The target is a bacterial nucleotidyltransferase family protein.

Target sequence: MFDQMTYIKEAPWEEGLKEFIKKAKKQNIDWWLTGSCALSARGITVNPHDIDIMLNSKDENKIIEIFGDSMIEPLCNSEDWVVKKFAVLFLKTRIDLAFDPLDSLDKPEPSDCGPYAQNHLEEITWNREKIKVPPIELQLNINKRRGRTTRVRLIKEYMEQQNKTNP

Starting nanobody, numbered sequentially along the chain: QVQLVESGGALVQPGGSLRLSCAASGFFVSRLSMRWYRQAPGKEREWVAGIEARSGSISYEDSVEGRFTISRDDARNTVYLQMNSLKPEDTAVYYCAADLELTEIRRRWYWGQGTQVTVSS

Predicted structure:
């Protein structure tokens, strides 16, 4: 009964995000975090297996320079997809990189990775770093529509706690 | 290339029922997150119901929950919307949509042409 009480190990997404931030800061890369990892960075207890990062193509050469050795899918143009370019890194976990989200990501309604979210980003503090994430109400609505009832409950609990401390 | 064709829209009395169909081709509906949307005259298109590709999770907009049922027939590659207890406010063009999602940020959307549902006495 006493064998597991003393060890807490960082999740792979935490290690991966820390390494991404450290390297991205050196080159002043403009990025924001979305998906389940953005929820986890707020302290909402989901368990993301990968990281979704949105970028601007102005930084693509910097990304190749910094992360080229970590790429498991090289930067390539998107055909018929909703962003201009994609890449995939492995830094302790899979990191999906998407560049220049297109308006089609927000059709028929705003997504948490589209131009609407990009223009309404919220700033949070995670691991002493300032991180930009989608609006929490947007992520609530998306998860409702996708039937992710456990996430919806956790997001609602977070929002209620925020109302008590930051009305 | 994914193609979606809706059918089953009609004029119906309040309290009546309809079943809409969305026949898909070019991809398996079991691999797509399938959704129904509707658009009333002069209003924005709104989400009605969905069934997620991987989890099979089903969800409904609040005003239709308990009255509408989304379902999927993999053998016929078709998604249905069973609409019961229809009300005049359900009058709209109903659209089938498919979300091909490889990741949260690597996605494509496909749309059908729509089918008209009119609920009036």
């Amino acid at each position: 009964m006493f064998d597991q009480m003393t060890y807490i190990k960082e999740a792979p997404w935490e290690e991966g995000l820390k390494e991404f931030i450290k390297k991205a800061k050196k080159q002043n890369i403009d990025w924001w975090l979305t998906g389940s990892c953005a929820l986890s960075a707020r302290g909402i207890t989901v368990n993301p297996h990968d990281i979704d990062i949105m970028l601007n193509s102005k930084d693509e050469n910097k990304i190749i320079e910094i992360f080229g050795d970590s790429m498991i899918e090289p930067l390539c143009n998107s055909e018929d997809w909703v962003v201009k370019k994609f890449a995939v890194l492995f830094l302790k976990t899979r990191i999906d990189l998407a560049f220049d989200p297109l308006d089609s990501l927000d059709k028929p309604e705003p997504s948490d990775c589209g131009p609407y979210a990009q223009n309404h980003l919220e700033e949070i503090t995670w691991n002493r770093e300032k991180i930009k994430v989608p609006p929490i109400e947007l992520q609530l609505n998306i998860n409702k529509r996708r039937g992710r009832t456990t996430r919806v409950r956790l997001i609602k609990e977070y929002m209620e706690q925020q109302n008590k401390t930051n009305p | 290339q994914v193609q979606l064709v809706e059918s089953g829209g009609a004029l119906v009395q309040p309290g009546g029922s309809l079943r809409l169909s969305c026949a898909a081709s070019g991809f398996f509906v079991s691999r797509l997150s399938m959704r129904w949307y509707r658009q009333a005259p002069g209003k924005e298109r709104e989400w009605v119901a969905g069934i997620e590709a991987r989890s099979g999770s089903i969800s409904y907009e609040d005003s239709v929950e308990g009255r509408f049922t989304i379902s999927r027939d993999d053998a016929r590659n078709t998604v249905y919307l069973q609409m019961n207890s229809l009300k005049p406010e359900d009058t709209a063009v109903y659209y089938c949509a498919a979300d091909l999602e490889l990741t949260e940020i690597r996605r494509r959307w496909y749309w059908g042409q729509g089918t008209q549902v009119t609920v009036s006495s």

All structures and binding effects described here come from computational prediction, not from measurement.

Q: Is glutamine in place of both Glu52 and Glu104 of the nanobody favourable or unfavourable for binding?

A: Unfavourable, by prediction, so the starting design remains the reference, the best design so far and the parent of the next mutant. Glu52 in CDR2 forms a salt bridge with target Arg146, and Glu104 in CDR3 forms one with target Arg148. The mutant cannot be placed reliably on the target. Glutamine has glutamate's shape without its charge, which suggests that at least one of these charges matters.

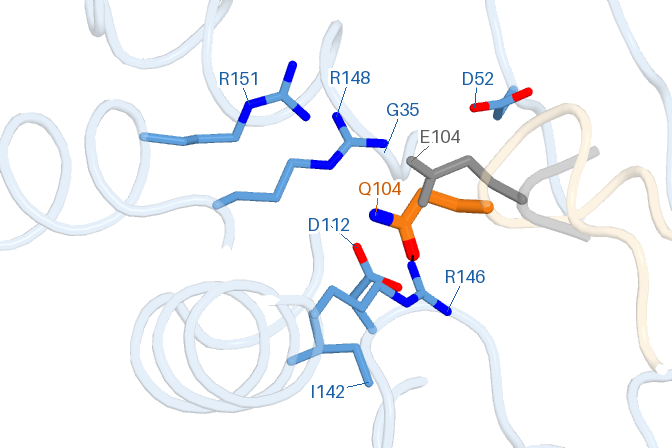
Glutamine in place of Glu104 near target Asp52, Arg146 and Arg148, with the old side chain gray, the new one orange and target residues blue. These views use one predicted model apiece and draw its polar contacts as dashes; the text follows the consensus of the predictions, so the two can differ.

Q: Does aspartate in place of Glu52 leave the nanobody binding better or worse than the reference?

A: Neither; predicted binding is about equal, and Glu52 stays. The shorter aspartate only grazes target Arg146, but binder Glu104 picks up a salt bridge to that arginine, which may make up for the one lost.

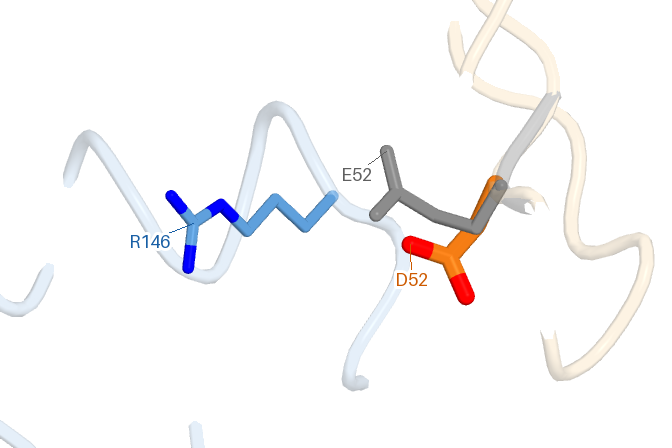
Aspartate in place of Glu52, beside target Arg146.

Q: With arginine in place of Leu100 and histidine in place of Arg108, both in CDR3, do we lose affinity?

A: No, we gain predicted affinity, and this mutant becomes the reference. Leu100 brushes target Trp81, while Arg100 has no stable partner. Arg108 lies against target Asp80 and Trp81 and hydrogen-bonds to the Asp80 backbone, while His108 just reaches target Glu79. The benefit may be indirect: binder Ser55 gains a hydrogen bond to the backbone of target Arg145, and binder Trp109 settles against target Trp81. Neither replacement can be credited alone.

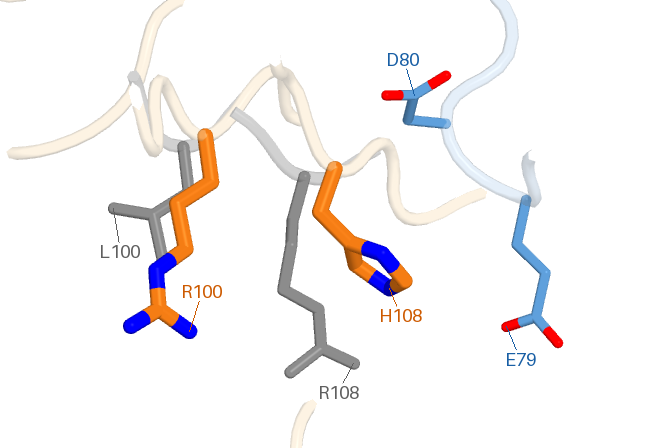
Histidine in place of Arg108 and arginine in place of Leu100, with target Glu79 and Asp80 and the old binder overlaid on the new pose.

Q: Is isoleucine in place of Arg107 favourable or unfavourable?

A: Strongly unfavourable in the prediction. In the reference, this CDR3 arginine rests against target Val82 and sits near the like-charged target Arg146. Removing that repulsion might seem helpful, yet the mutant has no dependable bound arrangement. The contacts do not explain so large a loss.

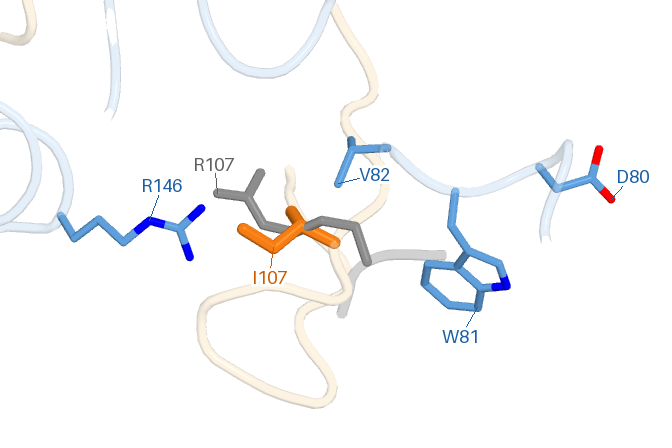
Isoleucine in place of Arg107, with target Trp81, Val82 and Arg146.

Q: With isoleucine in place of Ser57, does the nanobody bind the target better or worse than the reference does?

A: Better, as modelled, and Ile57 is carried forward. The CDR2 serine makes no lasting contact, whereas isoleucine lies against target Arg145, plausibly using the hydrocarbon stretch of that side chain as a nonpolar surface. Binder Ser59 also gains a hydrogen bond to the same arginine, and binder Glu104 a salt bridge to target Arg146.

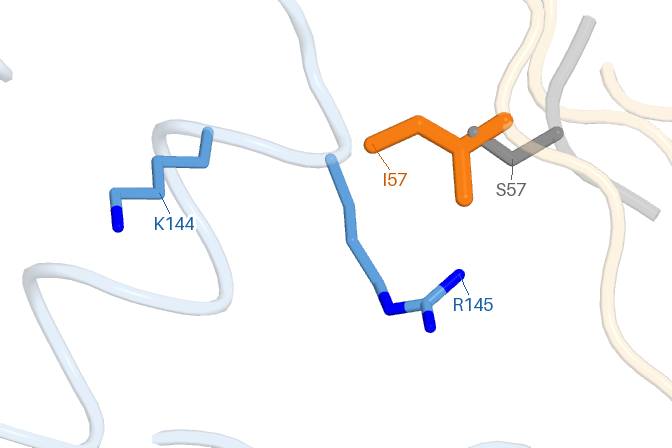
Isoleucine in place of Ser57, near target Lys144 and Arg145.

Q: If we put leucine in place of Arg106, do we lose affinity?

A: Yes, predicted affinity falls sharply. Arg106 in CDR3 forms a salt bridge with target Glu73 and leans on target Phe86, despite the nearby positive charge of target Arg94. No trustworthy complex emerges with leucine, which could suit an aromatic neighbour but cannot pair with an acid.

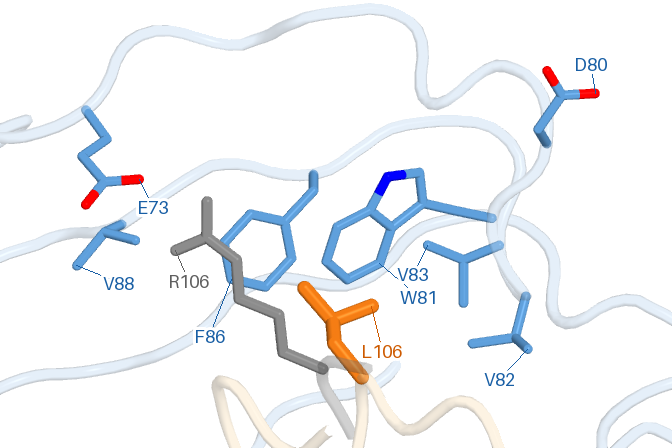
Leucine in place of Arg106, with target Glu73, Trp81 and Phe86.

Q: Are aspartate in place of Glu101 and asparagine in place of Arg107 together favourable or unfavourable?

A: Very unfavourable, by computation. Glu101 in CDR3 forms salt bridges with target Arg146 and Arg148, while Asp101 hardly reaches Arg146. Asn107 gives up the contact with target Val82 and finds no steady substitute. The nanobody shifts, and its Glu104 leaves target Gly35 and Asp52. Both new side chains are shorter, so lost reach at either position could be responsible.

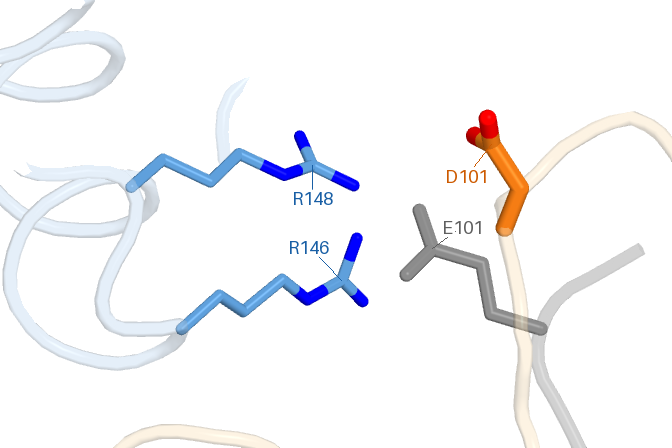
Aspartate in place of Glu101, with target Arg146 and Arg148.

Q: With asparagine in place of Arg106, is binding better or worse than in the reference?

A: Worse, in the model. Asparagine still meets target Phe86, but the salt bridge to target Glu73 is gone. The nanobody moves, gaining some contacts but losing others, including the hydrogen bond from its Thr103 to target Asp96. Since leucine also loses ground here, the position seems to call for a long, positive side chain.

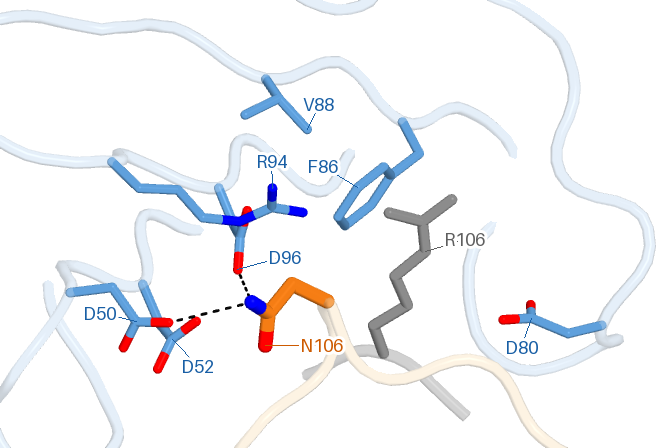
Asparagine in place of Arg106, with target Phe86, Arg94 and Asp96.

Q: Do we lose affinity with tyrosine in place of Glu104 and arginine in place of Ile105?

A: Yes, affinity is expected to fall. Glu104 pairs with target Arg146, Arg148 and Arg151, whereas tyrosine merely skims target Asp52. Ile105 nestles among target Asp52, Met54, Phe86, Asp96, Ala98 and Cys113; Arg105 instead meets target Asp50 and forms a salt bridge with Asp52 as the nanobody shifts. That bridge apparently cannot repay the lost charge pairing and nonpolar contact.

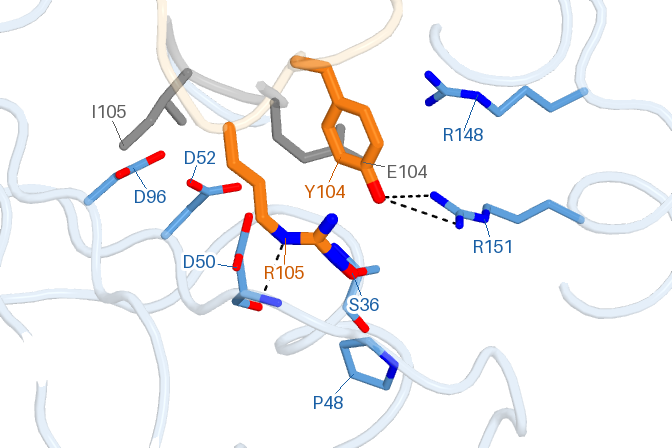
Tyrosine in place of Glu104 and arginine in place of Ile105, with target Asp50, Asp52, Arg148 and Arg151.

Q: Is the pair of isoleucine in place of Arg54 and asparagine in place of Ile105 favourable or unfavourable?

A: Favourable, by prediction, and both replacements join the reference. Arg54 in CDR2 hydrogen-bonds to the backbone of target Arg146 but lies near the positive target Arg148; the uncharged Ile54 rests on target Gly147. Asn105 keeps isoleucine's contacts with target Asp52, Met54 and Ala98 and adds hydrogen bonds to the backbone of target Ile53 and Asp96. Binder Ser33 and Asp99 now engage target Arg146 as binder Glu104 releases it. Reduced repulsion and new hydrogen bonds may both help, but their shares cannot be separated.

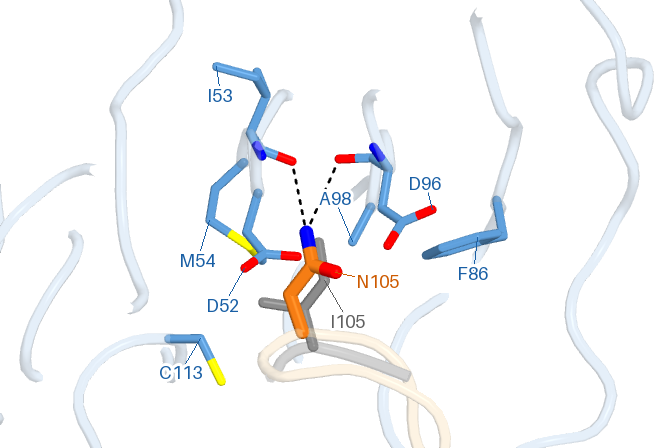
Asparagine in place of Ile105, among target Asp52, Ile53, Met54, Asp96 and Ala98.

Q: Does valine in place of Ile54 leave binding better or worse?

A: Worse, as computed, so Ile54 stays. Valine still touches target Gly147 and adds contact with target Arg146, while binder Thr103 loses its packing against target Asp96. The local contacts give no clear reason for the decline.

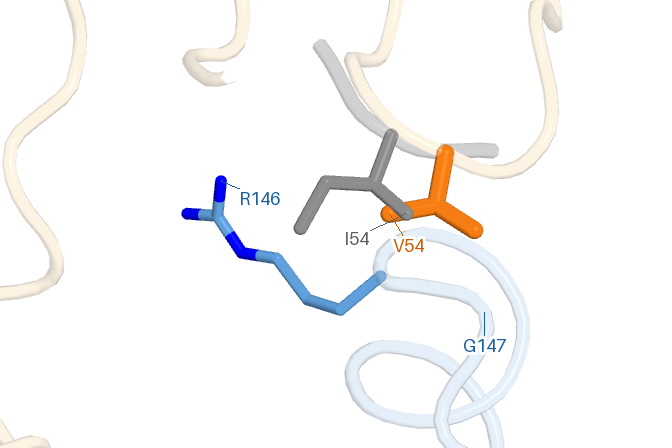
Valine in place of Ile54, beside target Arg146 and Gly147.

Q: If we put isoleucine in place of Arg107 in the present reference, do we lose affinity?

A: Yes, modelled affinity falls. Where arginine lies on target Val82, isoleucine moves to target Asp52, Met54, Ala98 and Cys113, largely the pocket that binder Asn105 occupies in the reference. Binder Ser33 and Thr103 lose their hydrogen bonds to the target. The hydrophobic side chain may be drawing the loop out of register.

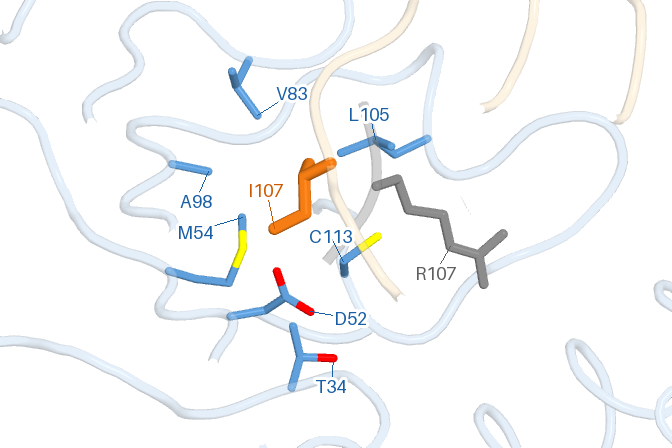
Isoleucine in place of Arg107, with target Asp52, Met54, Ala98 and Cys113 and the old binder overlaid on the new pose.

Q: Is isoleucine in place of Asn105, with methionine in place of Trp109, favourable or unfavourable?

A: Unfavourable, the prediction says. Ile105 regains its wider nonpolar contact but cannot make asparagine's side-chain hydrogen bonds to the target backbone. Trp109 in CDR3 covers target Val82 and Ser104, while methionine only brushes target Asp80. Losing the amide, the broad aromatic ring or both could account for the result.

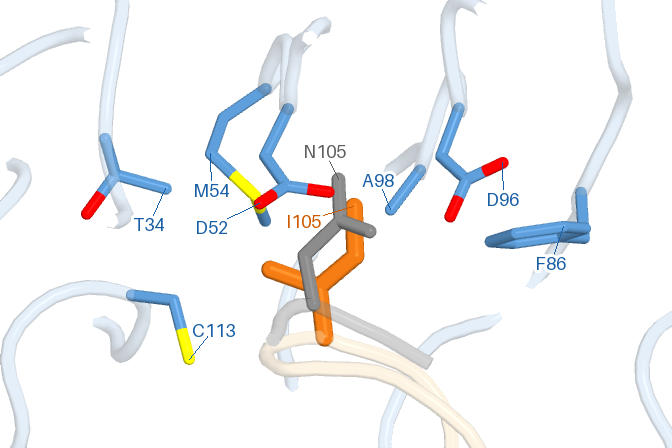
Isoleucine in place of Asn105, among target Met54, Phe86, Asp96 and Cys113.

Q: Does tyrosine in place of Ser59 give better or worse binding than the reference?

A: Far worse, by prediction. Ser59 in CDR2 fits against target Pro108 and hydrogen-bonds to target Arg145. With tyrosine the model finds no convincing way to seat the nanobody, perhaps because the ring is too bulky for this spot.

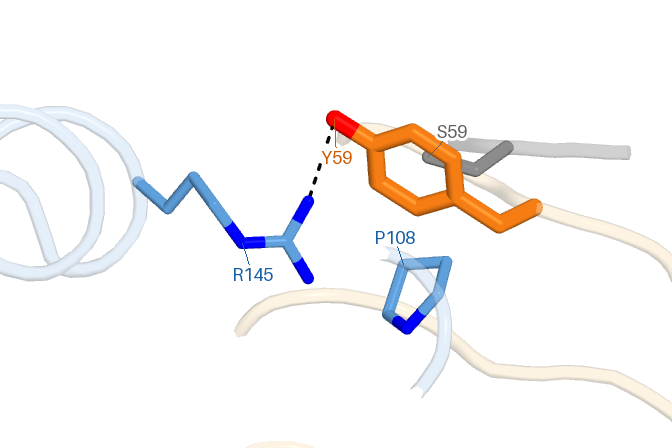
Tyrosine in place of Ser59, with target Pro108 and Arg145.

Q: With asparagine in place of Thr103 and arginine in place of His108, do we lose affinity?

A: Yes, computed affinity drops steeply. Thr103 in CDR3 touches and hydrogen-bonds to target Asp96, while Asn103 makes only glancing contact with target Asp50. His108 lightly touches target Asp80, whereas Arg108 ends up near the like-charged target Arg94. The nanobody shifts, and its Asn105 loses the bond to target Ile53. Lost anchoring and added repulsion are both plausible causes.

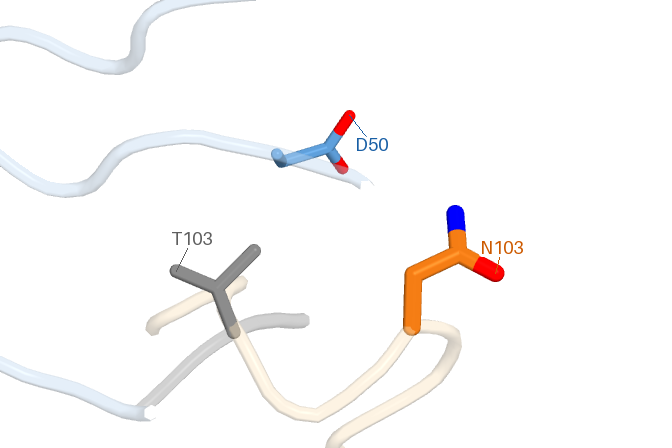
Asparagine in place of Thr103, with target Asp50 and the old binder overlaid on the new pose.

Q: Is aspartate in place of Asn105 favourable or unfavourable?

A: Highly unfavourable, as modelled. Aspartate holds none of asparagine's contacts, and the nanobody slips so that its Leu102 meets target Met54 and Cys113. The two side chains are nearly the same size, so chemistry is the likely cause: aspartate lacks the amide's hydrogen-bond donor and would bring a negative charge close to target Asp52 and Asp96.

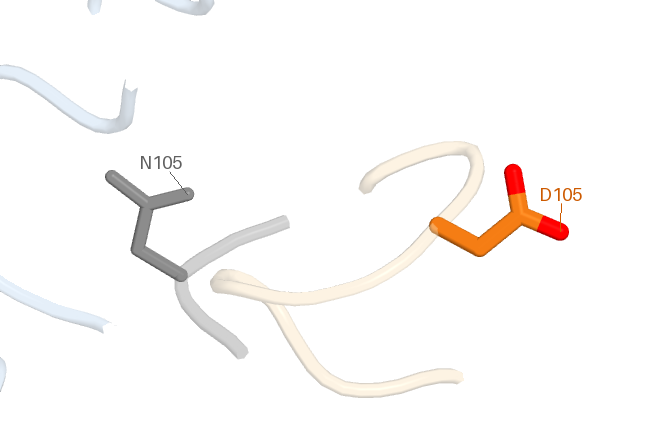
Aspartate in place of Asn105, with the old binder overlaid on the new pose.

Q: Do lysine in place of His108 and leucine in place of Trp109 leave binding better or worse?

A: Worse, in the prediction. Lysine makes fuller contact with target Asp80 than histidine does, but leucine gives up target Val82 and Ser104 and scarcely touches target Asp80 and Trp81. Binder Ser33 and Thr103 also lose hydrogen bonds. This again hints that the large ring at 109 is useful, though Trp109 is never replaced alone.

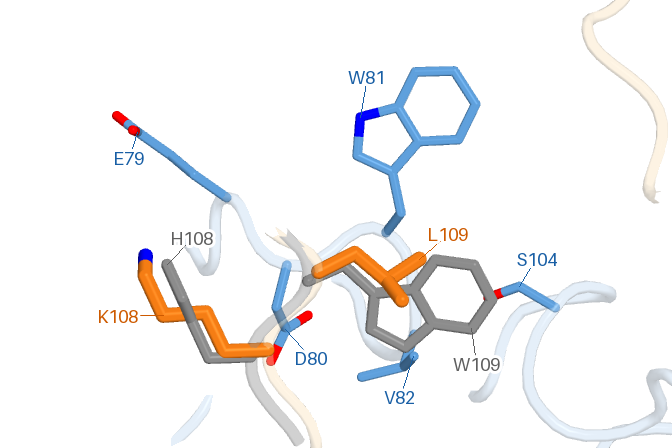
Leucine in place of Trp109 and lysine in place of His108, with target Asp80, Trp81, Val82 and Ser104.

Q: If we put valine in place of Ser33 and glycine in place of Ser59, do we lose affinity?

A: Yes, a large loss is predicted. Ser33 in CDR1 hydrogen-bonds to target Arg146, which valine only grazes. Glycine loses Ser59's bond to target Arg145 and most of its contact with target Pro108. Binder Glu52 gains a salt bridge to target Arg146, but binder Ile54, Thr103 and Asn105 all lose contacts. Probably at least one of the serine hydroxyls helps hold the nanobody in position.

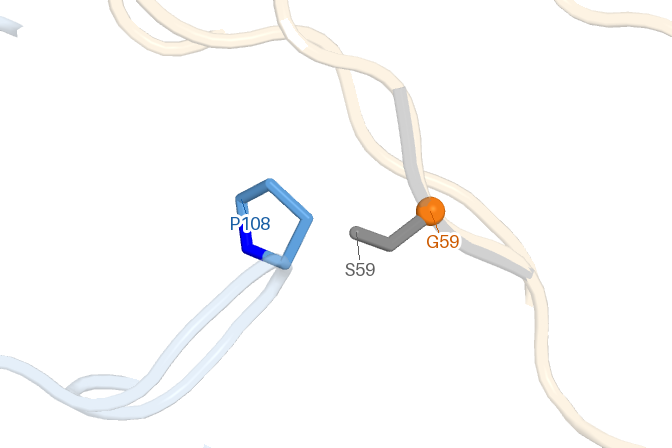
Glycine in place of Ser59, with target Pro108 and the old binder overlaid on the new pose.

Q: Which design is best overall?

A: The reference carrying isoleucine in place of both Arg54 and Ser57, arginine in place of Leu100, asparagine in place of Ile105 and histidine in place of Arg108. It is predicted to bind far better than the starting nanobody, and its interface is modelled with confidence.

Its sequence: QVQLVESGGALVQPGGSLRLSCAASGFFVSRLSMRWYRQAPGKEREWVAGIEAISGIISYEDSVEGRFTISRDDARNTVYLQMNSLKPEDTAVYYCAADRELTENRRHWYWGQGTQVTVSS

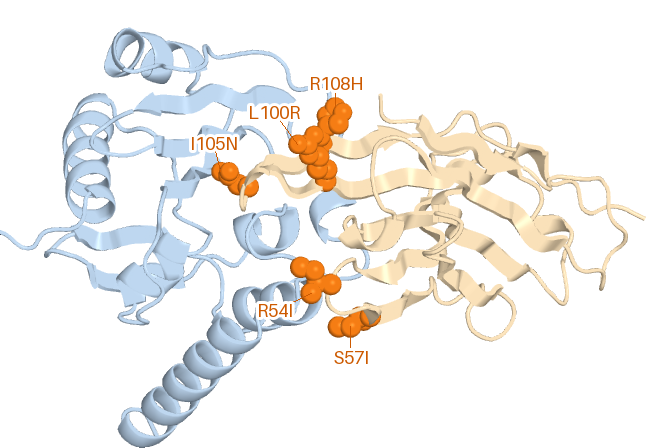
The whole final complex, with the target pale blue, the binder pale orange and side chains that differ from the start as orange spheres.

Q: What does this target want from a binder?

A: The predictions favour acidic and small polar side chains around the target's cluster of arginines. Binder Glu52, Asp99, Glu101 and Glu104 supply salt bridges to target Arg145, Arg146, Arg148 and Arg151, while binder Ser33 and Ser59 add hydrogen bonds. Isoleucines at binder positions 54 and 57 lie against target Gly147 and Arg145.

Along CDR3, the predictions favour Thr103 bonding to target Asp96, a neutral amide at 105 that reaches the target backbone, Arg106 pairing with target Glu73, and Arg107 and Trp109 against target Val82. The evidence is most direct for binder positions 54, 57, 59, 105, 106 and 107, where single replacements change the outcome.

The predictions argue against a charge at binder position 105, bulk at 59, valine at 54, neutral replacements for Arg106 or Arg107, and neutralising Glu52 and Glu104 together. A nearby like charge is not reason enough to replace a residue, and a new contact seems to count for little when the rest of the interface moves to make it.